The binder covered a patch of a DNA repair protein made up of an exposed helix face, the strands beside it and their neighbouring loops. The binder itself was a minibinder of 81 residues.

Target sequence: MMSQSLFQVTEIEITYRNPVRPKDRLNVSSPAEAYGILSFSWDYARIGLVEEFKILLMKGNSCIGVSGIASGGAALCPADPKIVFATALKANASSIILAHNHPSGNSRPSDADKAMTQKFFDAGKLLDIAVLDHIILATDNYFSFADEGLMPIGYQKLHPG

Starting binder: MGRDNVAAIGVENIEEVKEHLKEIFKDASPEEIREVIKNAEFKDIKGYFFLGMNVGEFLYVFFIKEEESFRELKKIFEELR

The predicted pose of the binder on its target:
């Protein structure tokens, strides 16, 4: 069969909707503000049971949305960089904040979390989509890589403290 | 609340919240408004004051800068429940 049809590719629809006028959108100026938005996006009935990975999408200093990327078991929540940055490009985001939860209730990052943050940060530098922070959520607390000085060298500040 | 269709709004005070609520609720029935108010969540996160509401397909998150406005609005919502 000749591959003269690529119908699956040509039928992909990319959409973005935000009911909030640009002037009314929340400026995210601190990790606490990012966490505040993210905390409403998480289902707290499941935050202690299932790992989810999401991104907070930014245009300039404004939050333009949250997107769920992956959901899995407690040991594996692989977030595919291709999906993350495709989502960010689709939304026309200038930067993103990474987020995932620890069902254990301990928001401290693992070595795997640190390695993942570095990988996304490097990919973001290539695409000019800055990774500003990585927020780890637990039931009643959070950890910010930016607040704790764990973001890779050269990251774009969410806001200087 | 557990949604990804998040609309985040920054406001100074209760008057600005009320202006946004007029637009958000303009086509809502009284019963729909009561259900939204019943399920609304107020959060104080390190002195940052947030109100979350599911309305239609969106999760609206208000960041309310004025603490007195946050407390007043929370009291109003609790009385309407």
């Amino acid at each position: 069969m000749m591959s003269q049809s690529l119908f699956q590719v040509t039928e992909i629809e990319i959409t973005y909707r935000n009911p909030v006028r640009p002037k009314d959108r929340l400026n995210v100026s601190s990790p606490a503000e990012a966490y505040g938005i993210l905390s409403f996006s998480w289902d707290y009935a499941r935050i202690g049971l299932v790992e989810e990975f999401k991104i907070l999408l930014m245009k300039g200093n404004s939050c333009i949305g949250v997107s769920g990327i992956a959901s899995g078991g407690a040991a594996l929540c692989p977030a595919d960089p291709k999906i993350v940055f495709a989502t960010a490009l689709k939304a026309n985001a200038s930067s993103i904040i990474l987020a995932h939860n620890h069902p254990s209730g301990n928001s401290r990052p693992s070595d795997a979390d640190k390695a993942m943050t570095q990988k996304f940060f490097d990919a973001g530098k290539l695409l000019d989509i800055a990774v500003l922070d990585h927020i780890i959520l637990a039931t009643d607390n959070y950890f910010s890589f930016a607040d704790e000085g764990l973001m890779p060298i050269g990251y774009q500040k969410l806001h200087p403290g | 609340m557990g949604r990804d269709n998040v609309a985040a709004i920054g406001v100074e005070n209760i008057e600005e919240v009320k202006e946004h609520l007029k637009e958000i609720f303009k086509d809502a029935s009284p019963e729909e408004i009561r259900e939204v108010i019943k399920n609304a969540e107020f959060k104080d996160i390190k002195g940052y004051f947030f109100l979350g509401m599911n309305v239609g397909e969106f999760l609206y998150v208000f960041f309310i800068k004025e603490e007195e406005s946050f407390r007043e609005l929370k009291k109003i919502f609790e009385e309407l429940r």

All structures and outcomes here were computed, and no affinity was measured. Each step made one or more substitutions in the template, meaning the best design so far.

Step 1 made K26S in a binder loop, where the lysine had no lasting contact with the target. Carrying K26S, the binder was predicted to bind about as well as the template. Serine made no lasting contact either, which probably explains the indifference. The template kept K26.

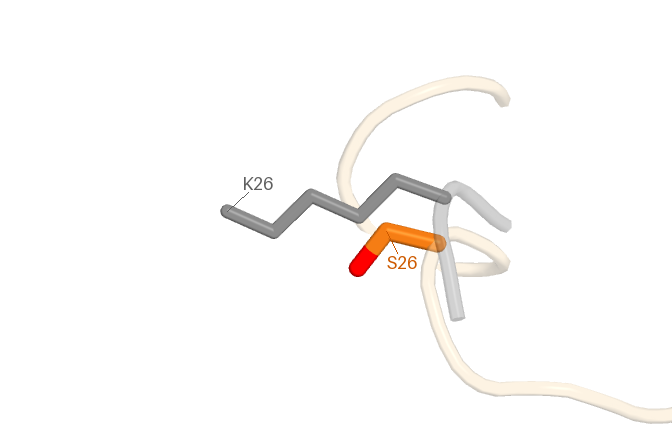
K26S, with no target residue near enough to draw; close-ups show old side chains in gray, new ones in orange and target residues in blue. These views use one predicted model apiece and draw its polar contacts as dashes; only those that persist from model to model count as bonds in the text.

Step 2 combined R3N and E41Y. Loop residue R3 had hydrogen-bonded through its backbone to target S41, and E41, on the second strand, had lain against target F40. The model suggested that the pair left affinity lower than before. Y41 still met F40, but N3 bonded to target S67 instead, and binder D4 lost its salt bridge to target K54. A displaced N-terminal loop may have been the cost, though neither substitution was isolated. Both were dropped.

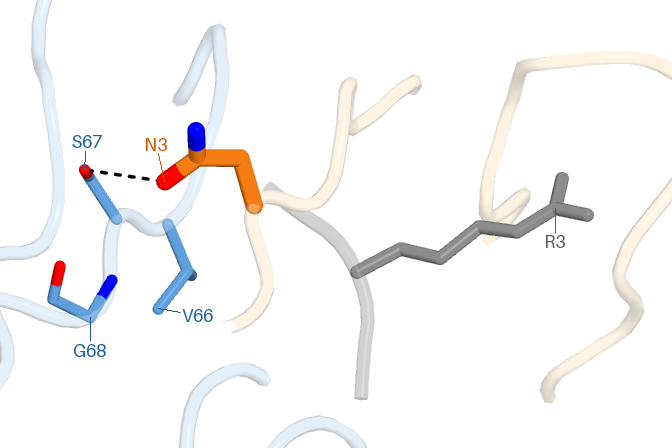
R3N near target V66, S67 and G68, with the old binder laid onto the new pose.

Step 3 made K43L on the second strand. The lysine had packed against target F40 and hydrogen-bonded to target S39, including its backbone. With K43L, the modelled association seemed to deteriorate. Leucine kept the F40 contact, but its side chain cannot donate hydrogen bonds, and losing those to S39 was the likely penalty. K43 stayed.

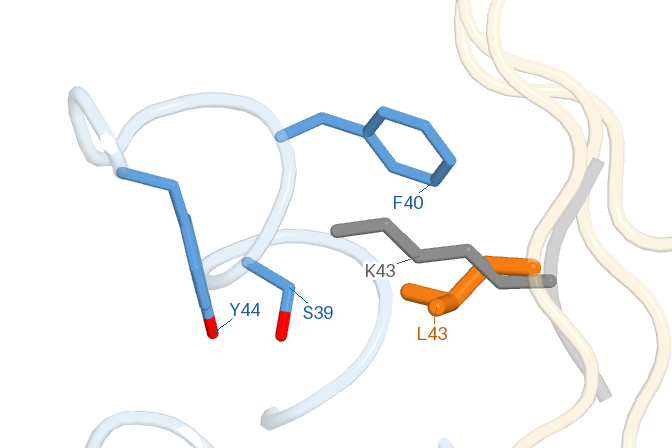
K43L beside target S39, F40 and Y44.

Step 4 made I9V on the first strand, where isoleucine had rested on target V20 and D24. With I9V installed, the binder was predicted to prove roughly equivalent. Valine reached the same residues, so the extra carbon apparently mattered little. The template was unchanged.

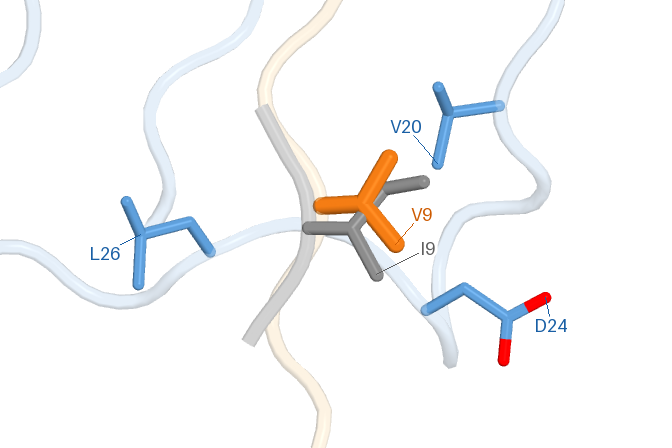
I9V beside target V20, D24 and L26.

Step 5 combined K43F, F50N and E57R. Binder K43 had engaged target S39 and F40, third-strand F50 had covered target E33, G36 and F40, and loop residue E57 had formed a salt bridge with target R17. Carrying all three, the binder was predicted to be far weaker. No reliable pose emerged. Lost hydrogen bonds, lost aromatic packing and a positive charge facing R17 could each have contributed. None was kept.

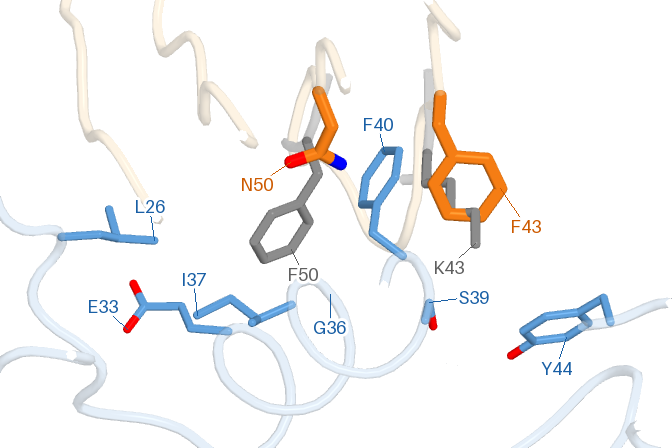
F50N and K43F among target residues including E33, G36, S39 and F40.

Step 6 paired A8E with F50R. First-strand A8 had bonded backbone to backbone with target L26 and nestled against L26, I37 and C63, while F50 had covered the target helix. The model suggested that the pair left affinity far lower, and it could not place the binder with confidence. Both substitutions brought charges to largely nonpolar sites, where shedding water would probably be costly. Both were discarded.

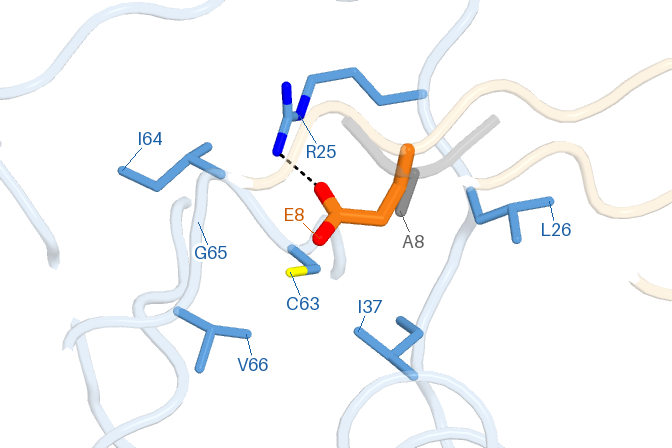
A8E among target residues including L26, I37 and C63.

Step 7 made V6W on the first strand, where valine had touched target V66. With V6W, the predicted association seemed to deteriorate sharply. There was no trustworthy pose to inspect, but the large indole ring plausibly did not fit the space valine had occupied. V6 was retained.

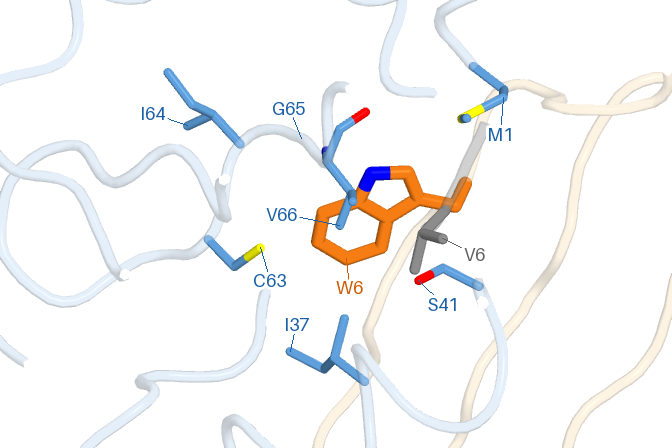
V6W among target residues including I37, C63 and V66.

Step 8 combined M1P, D4S and A7G. In the N-terminal loop, M1 had touched target F40, and D4 had formed a salt bridge with target K54 and a hydrogen bond to the G68 backbone. First-strand A7 had met target P19. With these installed, the binder was predicted to prove superior. P1 made no lasting contact and G7 only grazed target N18, P19 and V20. However, S4 and binder G2 gained backbone hydrogen bonds to target V66 and G68, respectively, and binder R3 and N5 reached target Y16. The N-terminal segment may have settled more favorably, though no single substitution could be credited. All three entered the template.

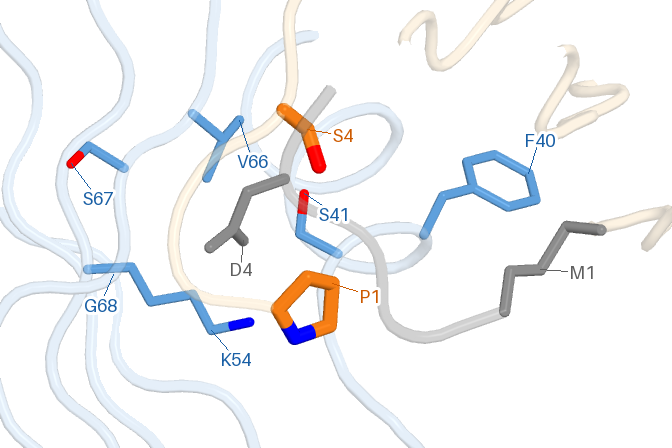
D4S and M1P near target residues including F40, K54, V66 and G68.

Step 9 paired S4D, restoring the aspartate, with Y48W. S4 had bonded to the backbone of target V66, and third-strand Y48 had rested on target A32. Carrying both, the binder was probably stronger than the template, according to the prediction. D4 kept the backbone bond, W48 spanned A32 and E33, and binder F50 gained target Y35. Broader aromatic cover of the helix was a plausible reason, although the aspartate's share was unknown. Both were carried forward.

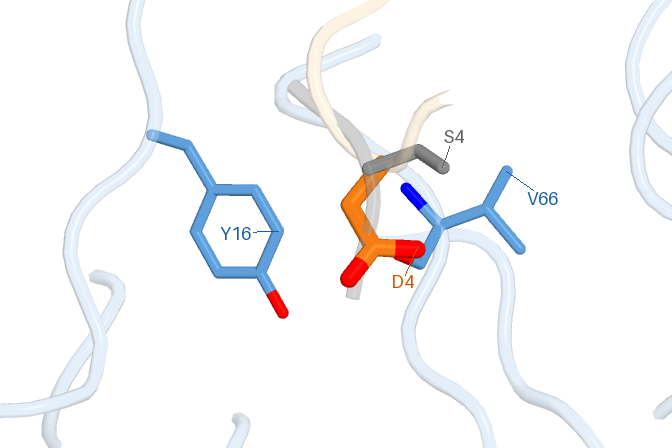
S4D beside target Y16 and V66.

Step 10 made F63G on the fourth strand, where phenylalanine had packed against target L26, E33, G36 and I37. The model suggested that F63G left affinity higher than before. Glycine only brushed L26, and binder D4 lost its backbone bond to target V66. Meanwhile binder R3, V6 and A8 regained contacts with target S41, V66 and C63, respectively. Removing the ring may have let the binder seat differently, but the contacts did not fully explain the gain. This design became the template.

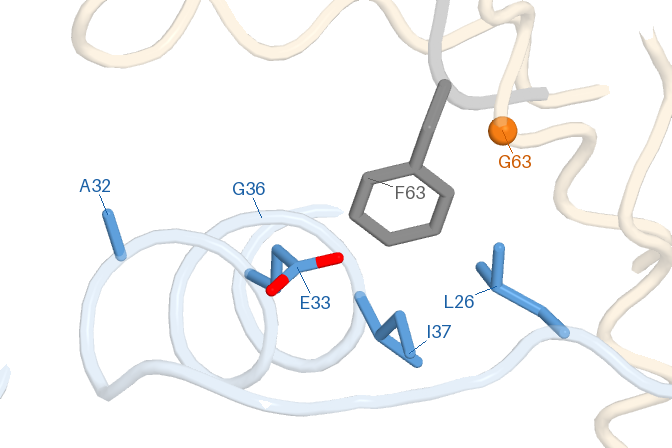
F63G facing target L26, A32, E33, G36 and I37.

Step 11 combined R3Y and I9H. R3 had hydrogen-bonded to target S41 and formed a salt bridge with target E52, despite lying near the like-charged K54. I9 had rested on target V20. With this pair, the computed association seemed to deteriorate. H9 still met V20, whereas Y3 merely skimmed target T15, V66 and S67. Losing the arginine's interactions would fit step 2 as well, but histidine may also have contributed. Neither was adopted.

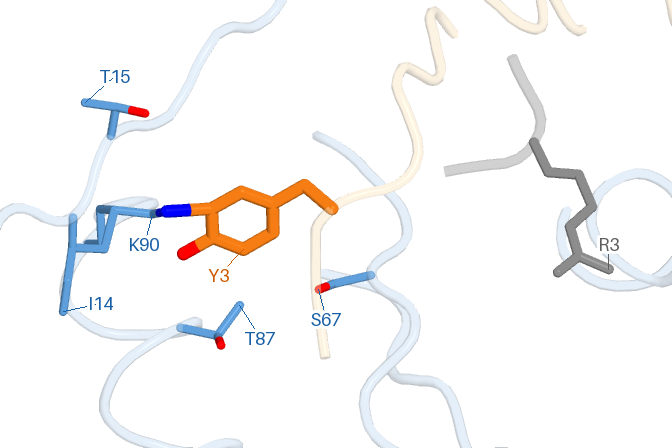
R3Y near target I14, T15, S67, T87 and K90, with the old binder laid onto the new pose.

Step 12 paired G10D with E41L. First-strand G10 had bonded backbone to backbone with target D24, and E41 had lain against target F40. With both installed, the binder was predicted to prove far inferior. No dependable pose was found. Aspartate might have crowded the backbone pairing or repelled D24, though the leucine's effect could not be separated. The template stood.

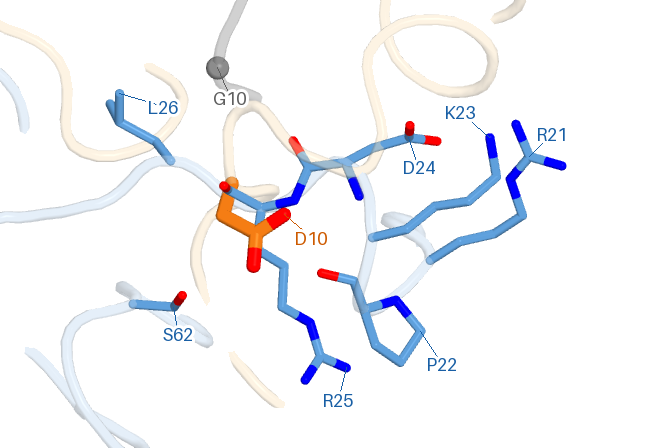
G10D near target residues including K23, D24 and R25, with the variant laid onto the earlier design's pose.

Step 13 combined A8I and F58Y. A8 had paired with the backbone of target L26 and touched L26 and C63, while fourth-strand F58 had lain on target R17 and P19. Carrying these, the binder was expected to be weaker. I8 additionally reached target I37 and G65 but lost the backbone bond. Y58 kept only P19, and the salt bridge from binder E57 to R17 disappeared. The bulkier isoleucine may have pushed the strands apart, although either substitution could have been responsible. Both were set aside.

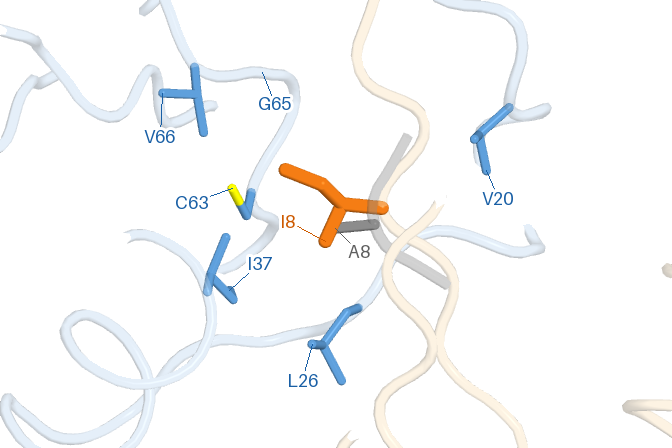
A8I among target residues including L26, I37, C63 and G65.

Step 14 combined A8G, E41L and G52E. A8 had sat against target L26 and C63, E41 had packed on target F40, and third-strand G52 had just grazed F40. The model suggested that the trio left affinity far lower, and it gave no credible pose. Glycine may have loosened the first strand, or glutamate may have crowded F40. E41L, shared with step 12, was also suspect. None was kept.

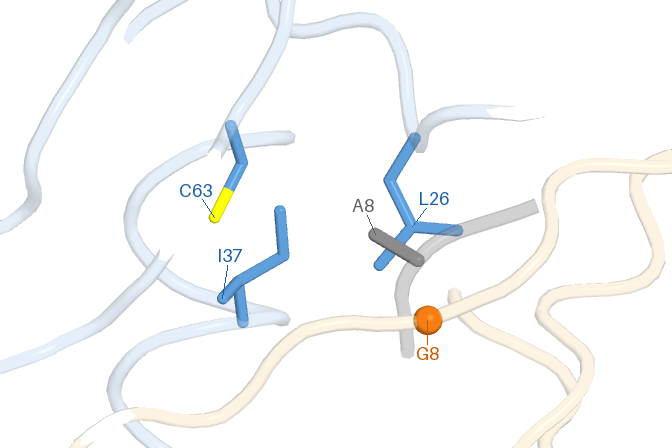
A8G beside target L26, I37 and C63.

Step 15 paired G52R with L59M. G52 had lightly touched target F40, and fourth-strand L59 had packed against it. With these substitutions, the predicted association seemed to deteriorate severely, and the binder's placement was uncertain. As in step 14, a long charged side chain at position 52 may have lacked room, though methionine was not tested alone. Both were dropped.

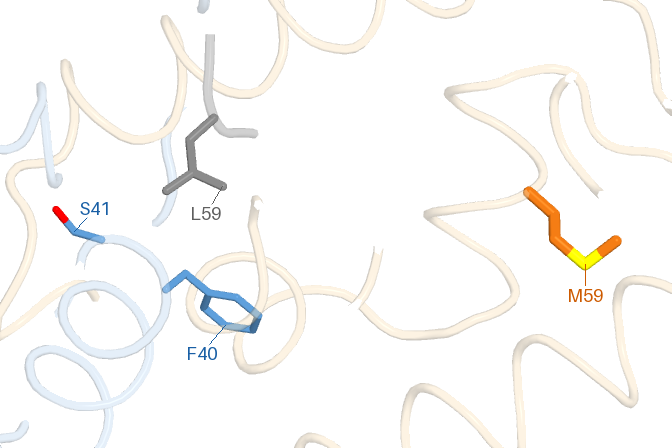
L59M beside target F40 and S41, with the variant laid onto the earlier design's pose.

The best design was the template from step 10, carrying M1P, A7G, Y48W and F63G, with D4 restored. It had a confidently modelled interface and was predicted to bind far better than the start.

Final binder: PGRDNVGAIGVENIEEVKEHLKEIFKDASPEEIREVIKNAEFKDIKGWFFLGMNVGEFLYVFGIKEEESFRELKKIFEELR

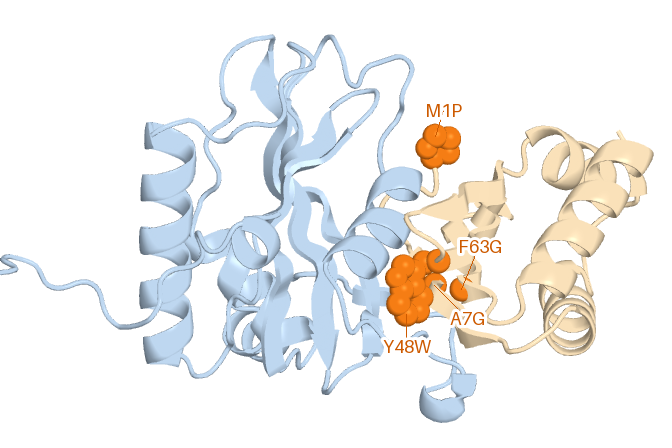
The final complex, with the target pale blue, the binder pale orange and side chains that differ from the start as orange spheres.

Against this target, the predictions favored a first strand bonded to the backbone of target L26 and D24 through small residues, binder A8 and G10. Beside them, valine suited position 6, and either isoleucine or valine suited position 9. On the target helix, they favored aromatic W48 and F50, with glycine rather than phenylalanine at 63. Target F40 was surrounded by binder E41, K43, F50, L59 and V61, with K43 also hydrogen-bonding to target S39. Binder F58 and Y60 covered target P19, and binder R3, D4 and E57 formed salt bridges with target E52, K54 and R17, respectively.

The clearest things to avoid were tryptophan at binder position 6 and leucine at 43. Designs that replaced R3, A8, G10, E41, F50 or G52 were also predicted to bind less well, but those substitutions always came in combinations, so their individual costs remained uncertain.